The target is an isochorismatase family protein from Oenococcus oeni: MSEALIVIDMQNGLEDVYQRKQLINNINKRIDQYRSKRKPLVFLQHIDENMPVFSREWSLFDDLHNQATDRYFNKYRPDSFYQTGLESFLKLNKISSIELCGAQTEYCVDTTIRAAFLSGLSNLGSKRWIFHL

The starting binder is a nanobody: QVQLVESGGGLVQAGGSLRLSCAASGRTLRILAVGWFRQAPGKERDIVAAIQRNDGYTYYADSVKGRFTISRDNAKNTVYLQMNSLKPEDTAVYYCNAQVIEYVNYRKAGSWGQGTQVTVSS

This is the structural model for those sequences.
Amino acid sequence: MSEALIVIDMQNGLEDVYQRKQLINNINKRIDQYRSKRKPLVFLQHIDENMPVFSREWSLFDDLHNQATDRYFNKYRPDSFYQTGLESFLKLNKISSIELCGAQTEYCVDTTIRAAFLSGLSNLGSKRWIFHL
Amino acid sequence: QVQLVESGGGLVQAGGSLRLSCAASGRTLRILAVGWFRQAPGKERDIVAAIQRNDGYTYYADSVKGRFTISRDNAKNTVYLQMNSLKPEDTAVYYCNAQVIEYVNYRKAGSWGQGTQVTVSS
């Protein structure tokens, strides 16, 4: 378990994600574990023409175990660090290790792995990655 | 249950300013984000600005960038929209919407206020 869990793009506009129900269940287990240990939970929400802010498509999946007190950032690019305040949040809270998970748009999760300075490769289907920063 | 009440609308001349308030009551700890929307006669309801609860992250529609500022006062459970350099095309009914989560089933739903009229005369 890392110091924080970063959940990427678990939004209704991505409803055609392969095995969506299984993905949500697996991510919820990680969310519940981090919450039980009182570790930070951070959610990234992508905004584009198909998922405008405050739309149903932009909103997180109903089944996802997020809470209003969790941390939220919007992003306009696949890189979750680009102009989102995520890096600043991690530094301010002295977070030196993170776990990444999220919807299987290889595009967004993979780009975020690269921005986390590992030339990170996809995991074997769990869609989670652990980084020491 | 979350109730929202908008206030601060009125008549103002072009170039003027108004400050709208969206006061939330009830289960306000379930609010994820608050947005301001506007609807002119015969047009669709459009987002104007939004603010997320915990990080103050803000969004602005292109038509209002640099003129409008969204902010919140957590102690008062109130979100503000400062509207400067107002134009006749800003004339609309302004609504706030709170995105709210139900913890029993994790459903996300919007809660709307009743709206406040803003009229900008030339």
């Amino acid at each position: 378990m890392s110091e924080a869990l970063i959940v990427i793009d678990m939004q209704n506009g991505l409803e055609d994600v392969y095995q969506r129900k299984q993905l949500i269940n697996n991510i919820n287990k990680r969310i519940d574990q981090y919450r039980s240990k009182r570790k930070p939970l951070v959610f990234l929400q992508h905004i584009d023409e198909n998922m405008p802010v405050f739309s149903r498509e932009w909103s997180l999946f109903d089944d996802l175990h997020n809470q209003a007190t969790d941390r939220y950032f919007n992003k306009y690019r696949p890189d979750s660090f680009y102009q989102t305040g995520l890096e600043s949040f991690l530094k301010l809270n002295k977070i030196s290790s993170i776990e990444l998970c999220g919807a299987q748009t290889e595009y967004c999760v993979d780009t975020t792995i690269r921005a986390a300075f590992l030339s990170g490769l996809s995991n074997l289907g769990s869609k989670r990655w652990i980084f020491h920063l | 249950q979350v109730q929202l009440v908008e206030s601060g609308g009125g008549l103002v001349q072009a170039g003027g300013s108004l400050r709208l308030s969206c006061a939330a009551s009830g289960r306000t700890l379930r609010i994820l984000a608050v947005g301001w929307f506007r609807q002119a006669p015969g047009k669709e309801r459009d987002i104007v600005a939004a603010i997320q609860r915990n990080d103050g992250y803000t969004y602005y529609a292109d038509s209002v960038k640099g003129r409008f500022t969204i902010s919140r006062d957590n102690a008062k459970n109130t979100v503000y929209l400062q509207m400067n350099s107002l134009k006749p095309e800003d004339t609309a009914v302004y609504y706030c919407n709170a995105q709210v989560i139900e913890y029993v089933n994790y459903r996300k739903a919007g809660s709307w206020g009743q709206g406040t009229q803003v009229t900008v005369s030339s």

The site runs mainly from V53 to Y76 of the target, a stretch of loops with some helix and strand. Initially, the binder's A33, F37, I47, A50 and Q99 gather around target F54, while its CDR3 loop follows the target's F61 to N66.

Every structure and binding effect described here is a computational prediction rather than a measurement. Numbering is sequential along each chain, with no antibody scheme. Substitutions are always in the binder, and each candidate is compared with the parent sequence, the best design so far.

Problem: How does predicted affinity change with V34G?

Solution: It falls sharply, and the parent sequence stays. In CDR1, V34 only grazes target F54, yet the candidate has no reliable bound pose. Glycine may remove internal support for the binding surface.

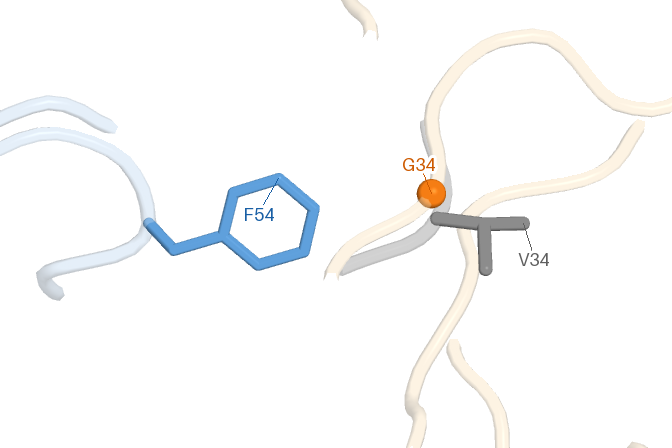
V34G on the parent's pose near target F54, with the old side chain gray, the new residue orange and the target blue. These views use one predicted model apiece and draw its polar contacts as dashes; the text goes by what most predictions agree on, which may be fewer bonds.

Problem: Does D55N/I101Y raise, lower or preserve binding?

Solution: It greatly lowers predicted binding and is dropped. D55 in CDR2 rests against target R71, and I101 in CDR3 against target N66, but the candidate cannot be placed with confidence. The lost charge or the bulkier ring could be responsible.

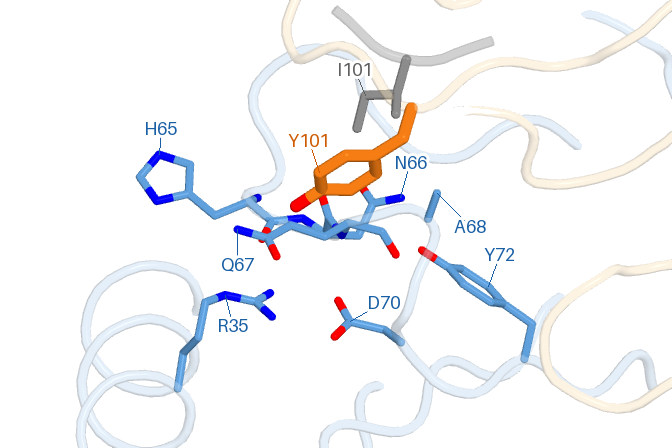
I101Y on the parent's pose, near target N66, Q67, A68 and Y72.

Problem: What happens to binding with G110F?

Solution: Predicted binding improves, and G110F joins the parent sequence. This CDR3 glycine has no steady target contact, whereas phenylalanine reaches target F54, plausibly burying more nonpolar surface. Binder N97 also meets that ring, and the backbone of binder K108 gains a hydrogen bond to target R56.

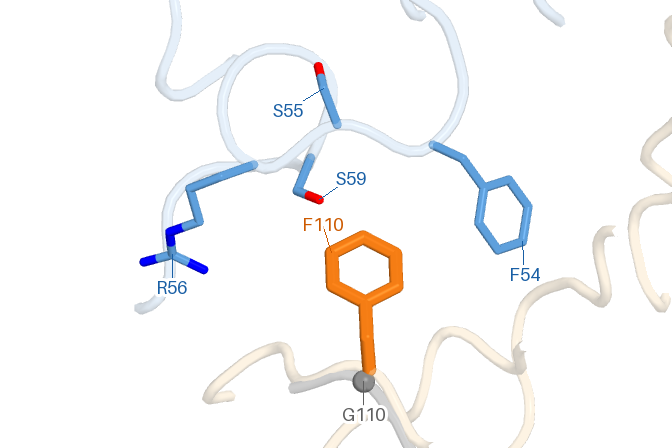
G110F beside target F54, S55, R56 and S59.

Problem: Does R30D improve binding?

Solution: Yes, in the prediction, and it is carried forward. Both residues merely brush target A68 from CDR1, so direct contact does not explain the gain. The charge reversal may shift the fit: binder Q52 now meets target W58 and hydrogen-bonds to target N74, and binder Y103's backbone bonds to target Q67. Meanwhile, binder I47, N97 and Q99 lose contacts.

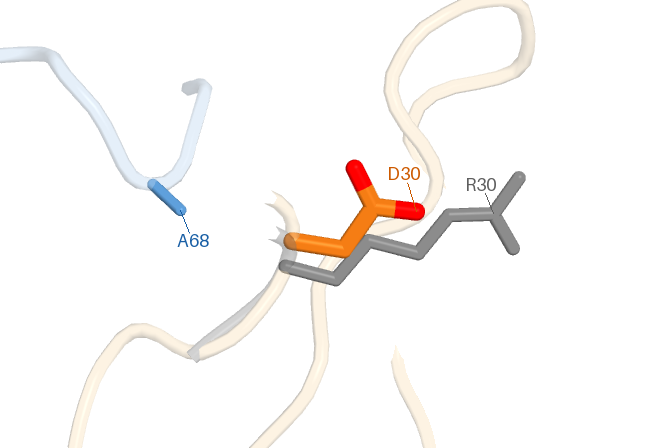
R30D near target A68.

Problem: Should F110L go into the affinity-maturation round?

Solution: It is optional, since predicted binding seems unaffected, and F110 stays. In the current parent, this ring only skims target S59, and leucine makes no steady contact. With glycine faring worse earlier, hydrophobic bulk may matter more here than aromaticity.

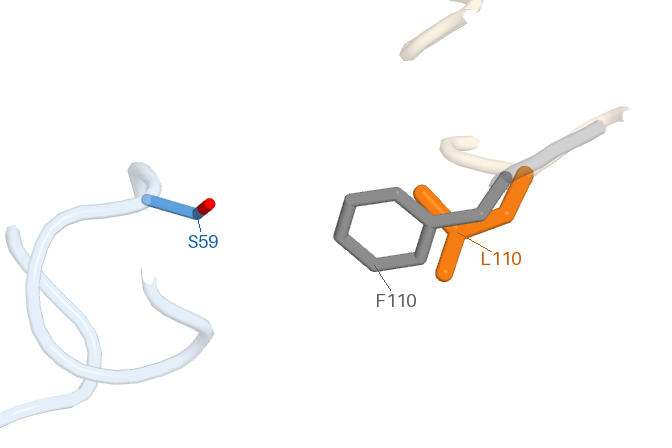
F110L near target S59.

Problem: What does K108L do to predicted affinity?

Solution: It falls steeply, so K108 stays. From CDR3, lysine lies against the target's F61 and D62 and hydrogen-bonds to its N66 and the backbone of its D62 and L64. An ammonium group suits backbone carbonyl oxygens, whereas leucine's side chain cannot bond to them, which may explain why no dependable pose emerges.

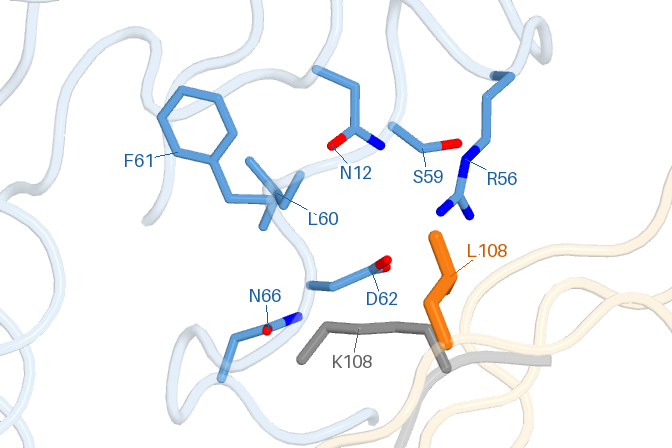
K108L among target S59, L60, F61, D62 and N66.

Problem: Is binding raised, lowered or preserved by Y103H?

Solution: Predicted binding is preserved, and the parent sequence is unchanged. Histidine loses tyrosine's packing against target Q67 but keeps the hydrogen bond to it from the CDR3 backbone. That packing appears to contribute little.

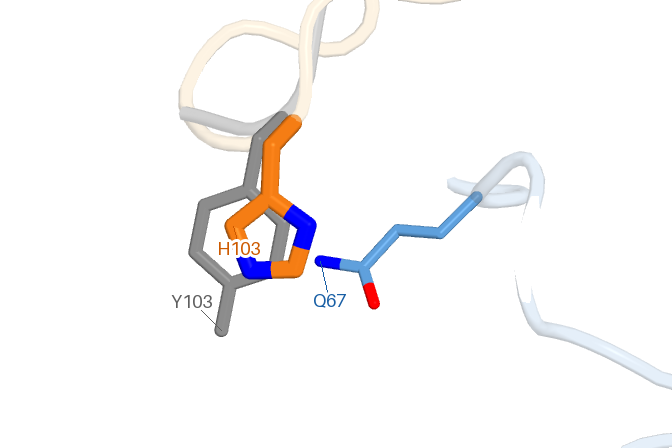
Y103H beside target Q67.

Problem: What happens if we go with Y106K?

Solution: Predicted binding weakens, and the substitution is dropped. The CDR3 tyrosine lies against target H65 and Q67, while lysine scarcely reaches target D62 and Q67. Binder Y103 also loses its backbone bond. A flexible, charged chain probably covers this loop less well than a ring.

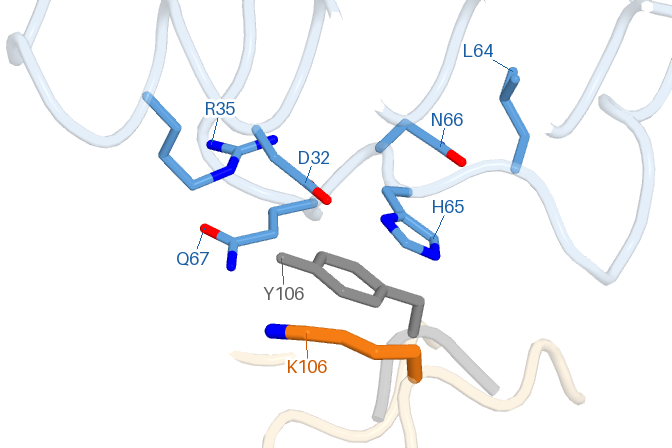
Y106K near target L64, H65, N66 and Q67.

Problem: Does I101S improve binding?

Solution: No, it makes predicted binding worse, so I101 stays. Serine trades isoleucine's packing against target N66 and Q67 for a hydrogen bond to the N66 backbone, and binder K108 loses its packing against target F61. The new bond and contacts gained elsewhere apparently cannot replace the nonpolar bulk.

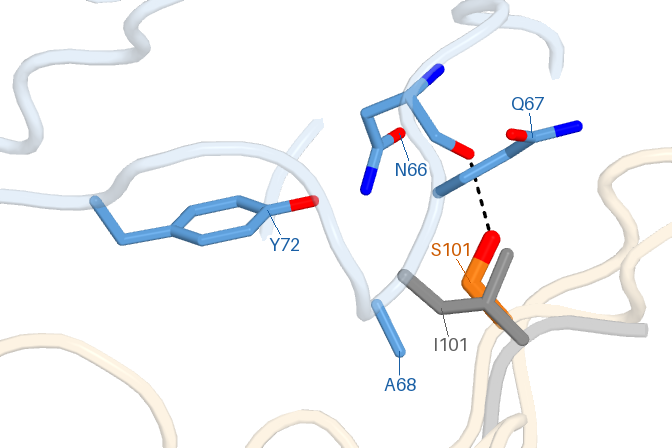
I101S beside target N66, Q67, A68 and Y72.

Problem: Should G35N/Y103D go forward for affinity maturation?

Solution: No, the pair seems to undermine predicted binding severely. CDR1 position 35 grazes target F54 either way, while D103 keeps the backbone bond to target Q67 but loses the packing. Binder Y57 and Y59 gain contact with target F54 as binder Q99 loses it. Crowding near that ring or the new negative charge could be at fault, but neither is tested alone.

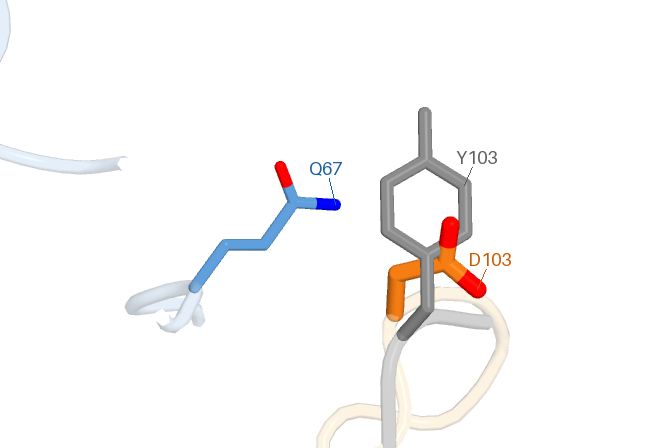
Y103D beside target Q67.

Problem: How does predicted affinity respond to Y57F/Q99Y?

Solution: It rises, and both substitutions enter the parent sequence. In CDR2, F57 gives up a hydrogen bond to target Y76, keeps touching target N74 and adds the target's nonpolar I47 and V53. In CDR3, Y99 retains glutamine's contact with target F54, extends to target W58 and S59, and hydrogen-bonds to the backbone of target L60. Nearby contacts shift both ways. Better coverage of the hydrophobic patch is a likely reason, though the credit cannot be divided.

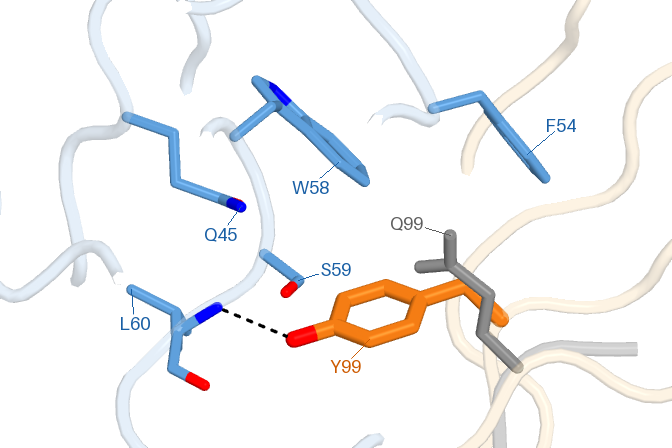
Q99Y among target Q45, F54, W58, S59 and L60.

Problem: Does I31T/Y103F strengthen, weaken or preserve binding?

Solution: It preserves predicted binding and is not adopted. CDR1 position 31 remains at the fringe near target A68, while the ring at 103 moves from target Q67 to A68. Contacts gained around target R71 and Y72 may offset those lost by binder L32, Q52 and I101.

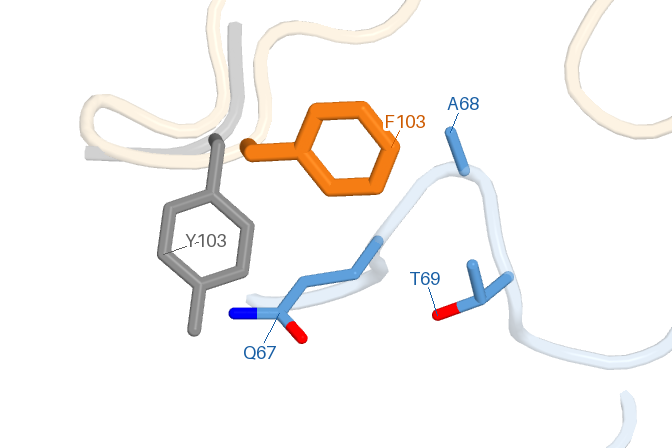
Y103F near target Q67, A68 and T69.

Problem: What happens to binding with Y106N?

Solution: Predicted binding is roughly unchanged, so Y106 stays. Tyrosine leans on target L64 and H65, whereas asparagine keeps the H65 contact and hydrogen-bonds to the backbone of target N66. A ring therefore seems unnecessary if the side chain still engages this loop, as lysine did not.

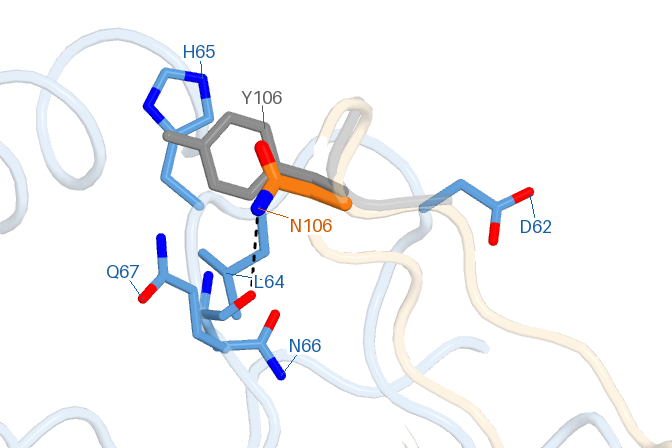
Y106N beside target L64, H65 and N66.

Problem: Does A50I improve binding?

Solution: No, it is predicted to be roughly neutral, and A50 stays. Isoleucine in this CDR2 position adds target V53 to the existing F54 contact. However, binder I47 loses target F54, and binder F57 loses target I47, suggesting that packing is simply redistributed.

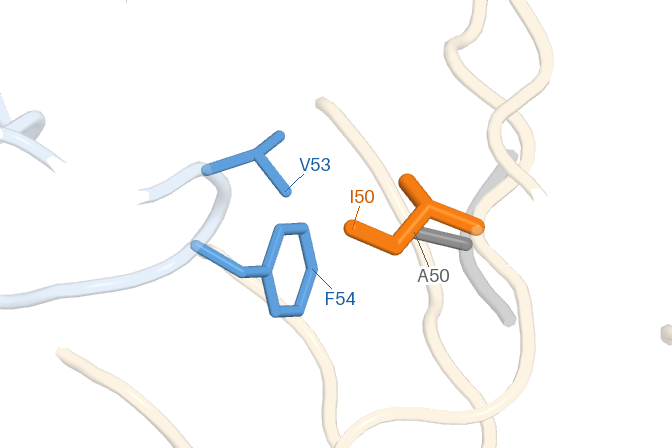
A50I beside target V53 and F54.

Problem: Does K108F belong in the affinity-maturation round?

Solution: No, it seems to weaken predicted binding. Phenylalanine rests against target S59 and D62 and bonds to the latter through its own backbone, but lysine's side-chain hydrogen bonds vanish. Even a new salt bridge between binder R107 and target D62 does not make up the difference. As with leucine, the missing polar tip is the likely cause.

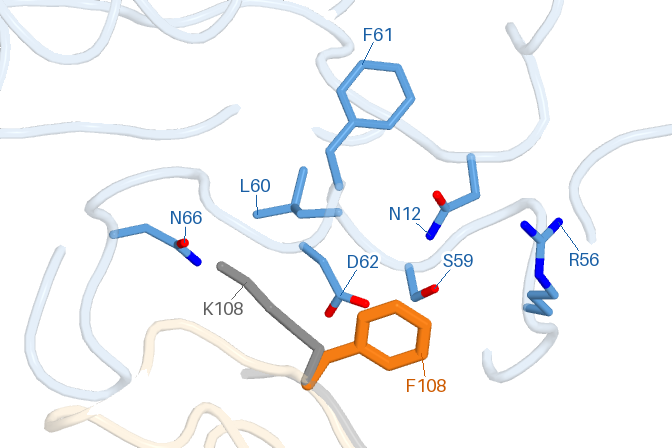
K108F among target S59, L60, F61, D62 and N66.

Problem: What change in predicted affinity follows A33I?

Solution: It holds steady, and A33 stays. Alanine touches target F54 from CDR1, and isoleucine also reaches target W58. Binder F110 gains a contact while binder I47, Y99 and K108 lose some packing, so the changes may cancel.

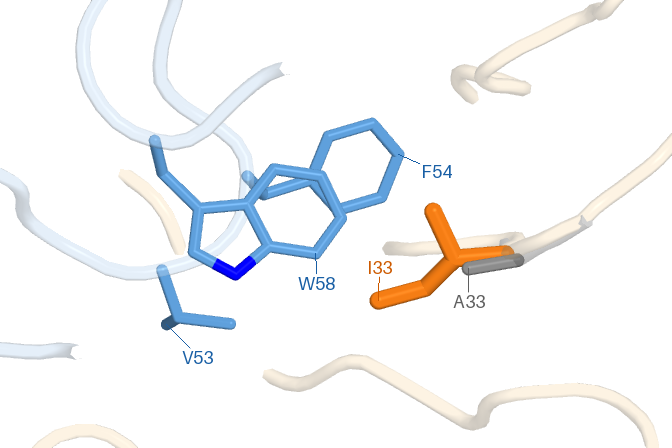
A33I beside target V53, F54 and W58.

The best design carries R30D/Y57F/Q99Y/G110F, has a confidently modelled interface and is predicted to bind far better than the start: QVQLVESGGGLVQAGGSLRLSCAASGRTLDILAVGWFRQAPGKERDIVAAIQRNDGFTYYADSVKGRFTISRDNAKNTVYLQMNSLKPEDTAVYYCNAYVIEYVNYRKAFSWGQGTQVTVSS

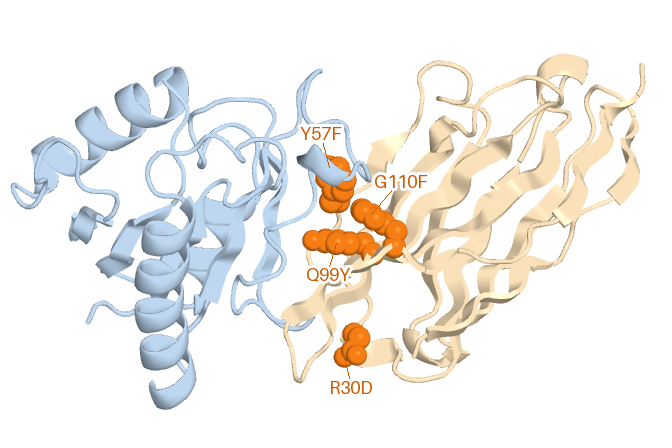
The final complex, with the target pale blue, the binder pale orange and the side chains that differ from the start as orange spheres.

The predictions favor a binder that covers the hydrophobic patch at target V53, F54 and W58. Binder F57 and Y99 serve well as a pair, alongside phenylalanine or leucine at 110, while enlarging A33 or A50 to isoleucine adds no clear benefit. At the edge, binder position 30 prefers aspartate to arginine, for uncertain reasons.

Along the target's F61 to A68 loop, the predictions favor lysine at binder position 108 to donate hydrogen bonds, isoleucine at 101 for packing, and tyrosine or asparagine at 106 to stay against target H65. Binder position 103 tolerates other rings. The changes to avoid are hydrophobic replacements for K108, serine at 101, lysine at 106, glycine at 34, and the pairs D55N/I101Y and G35N/Y103D.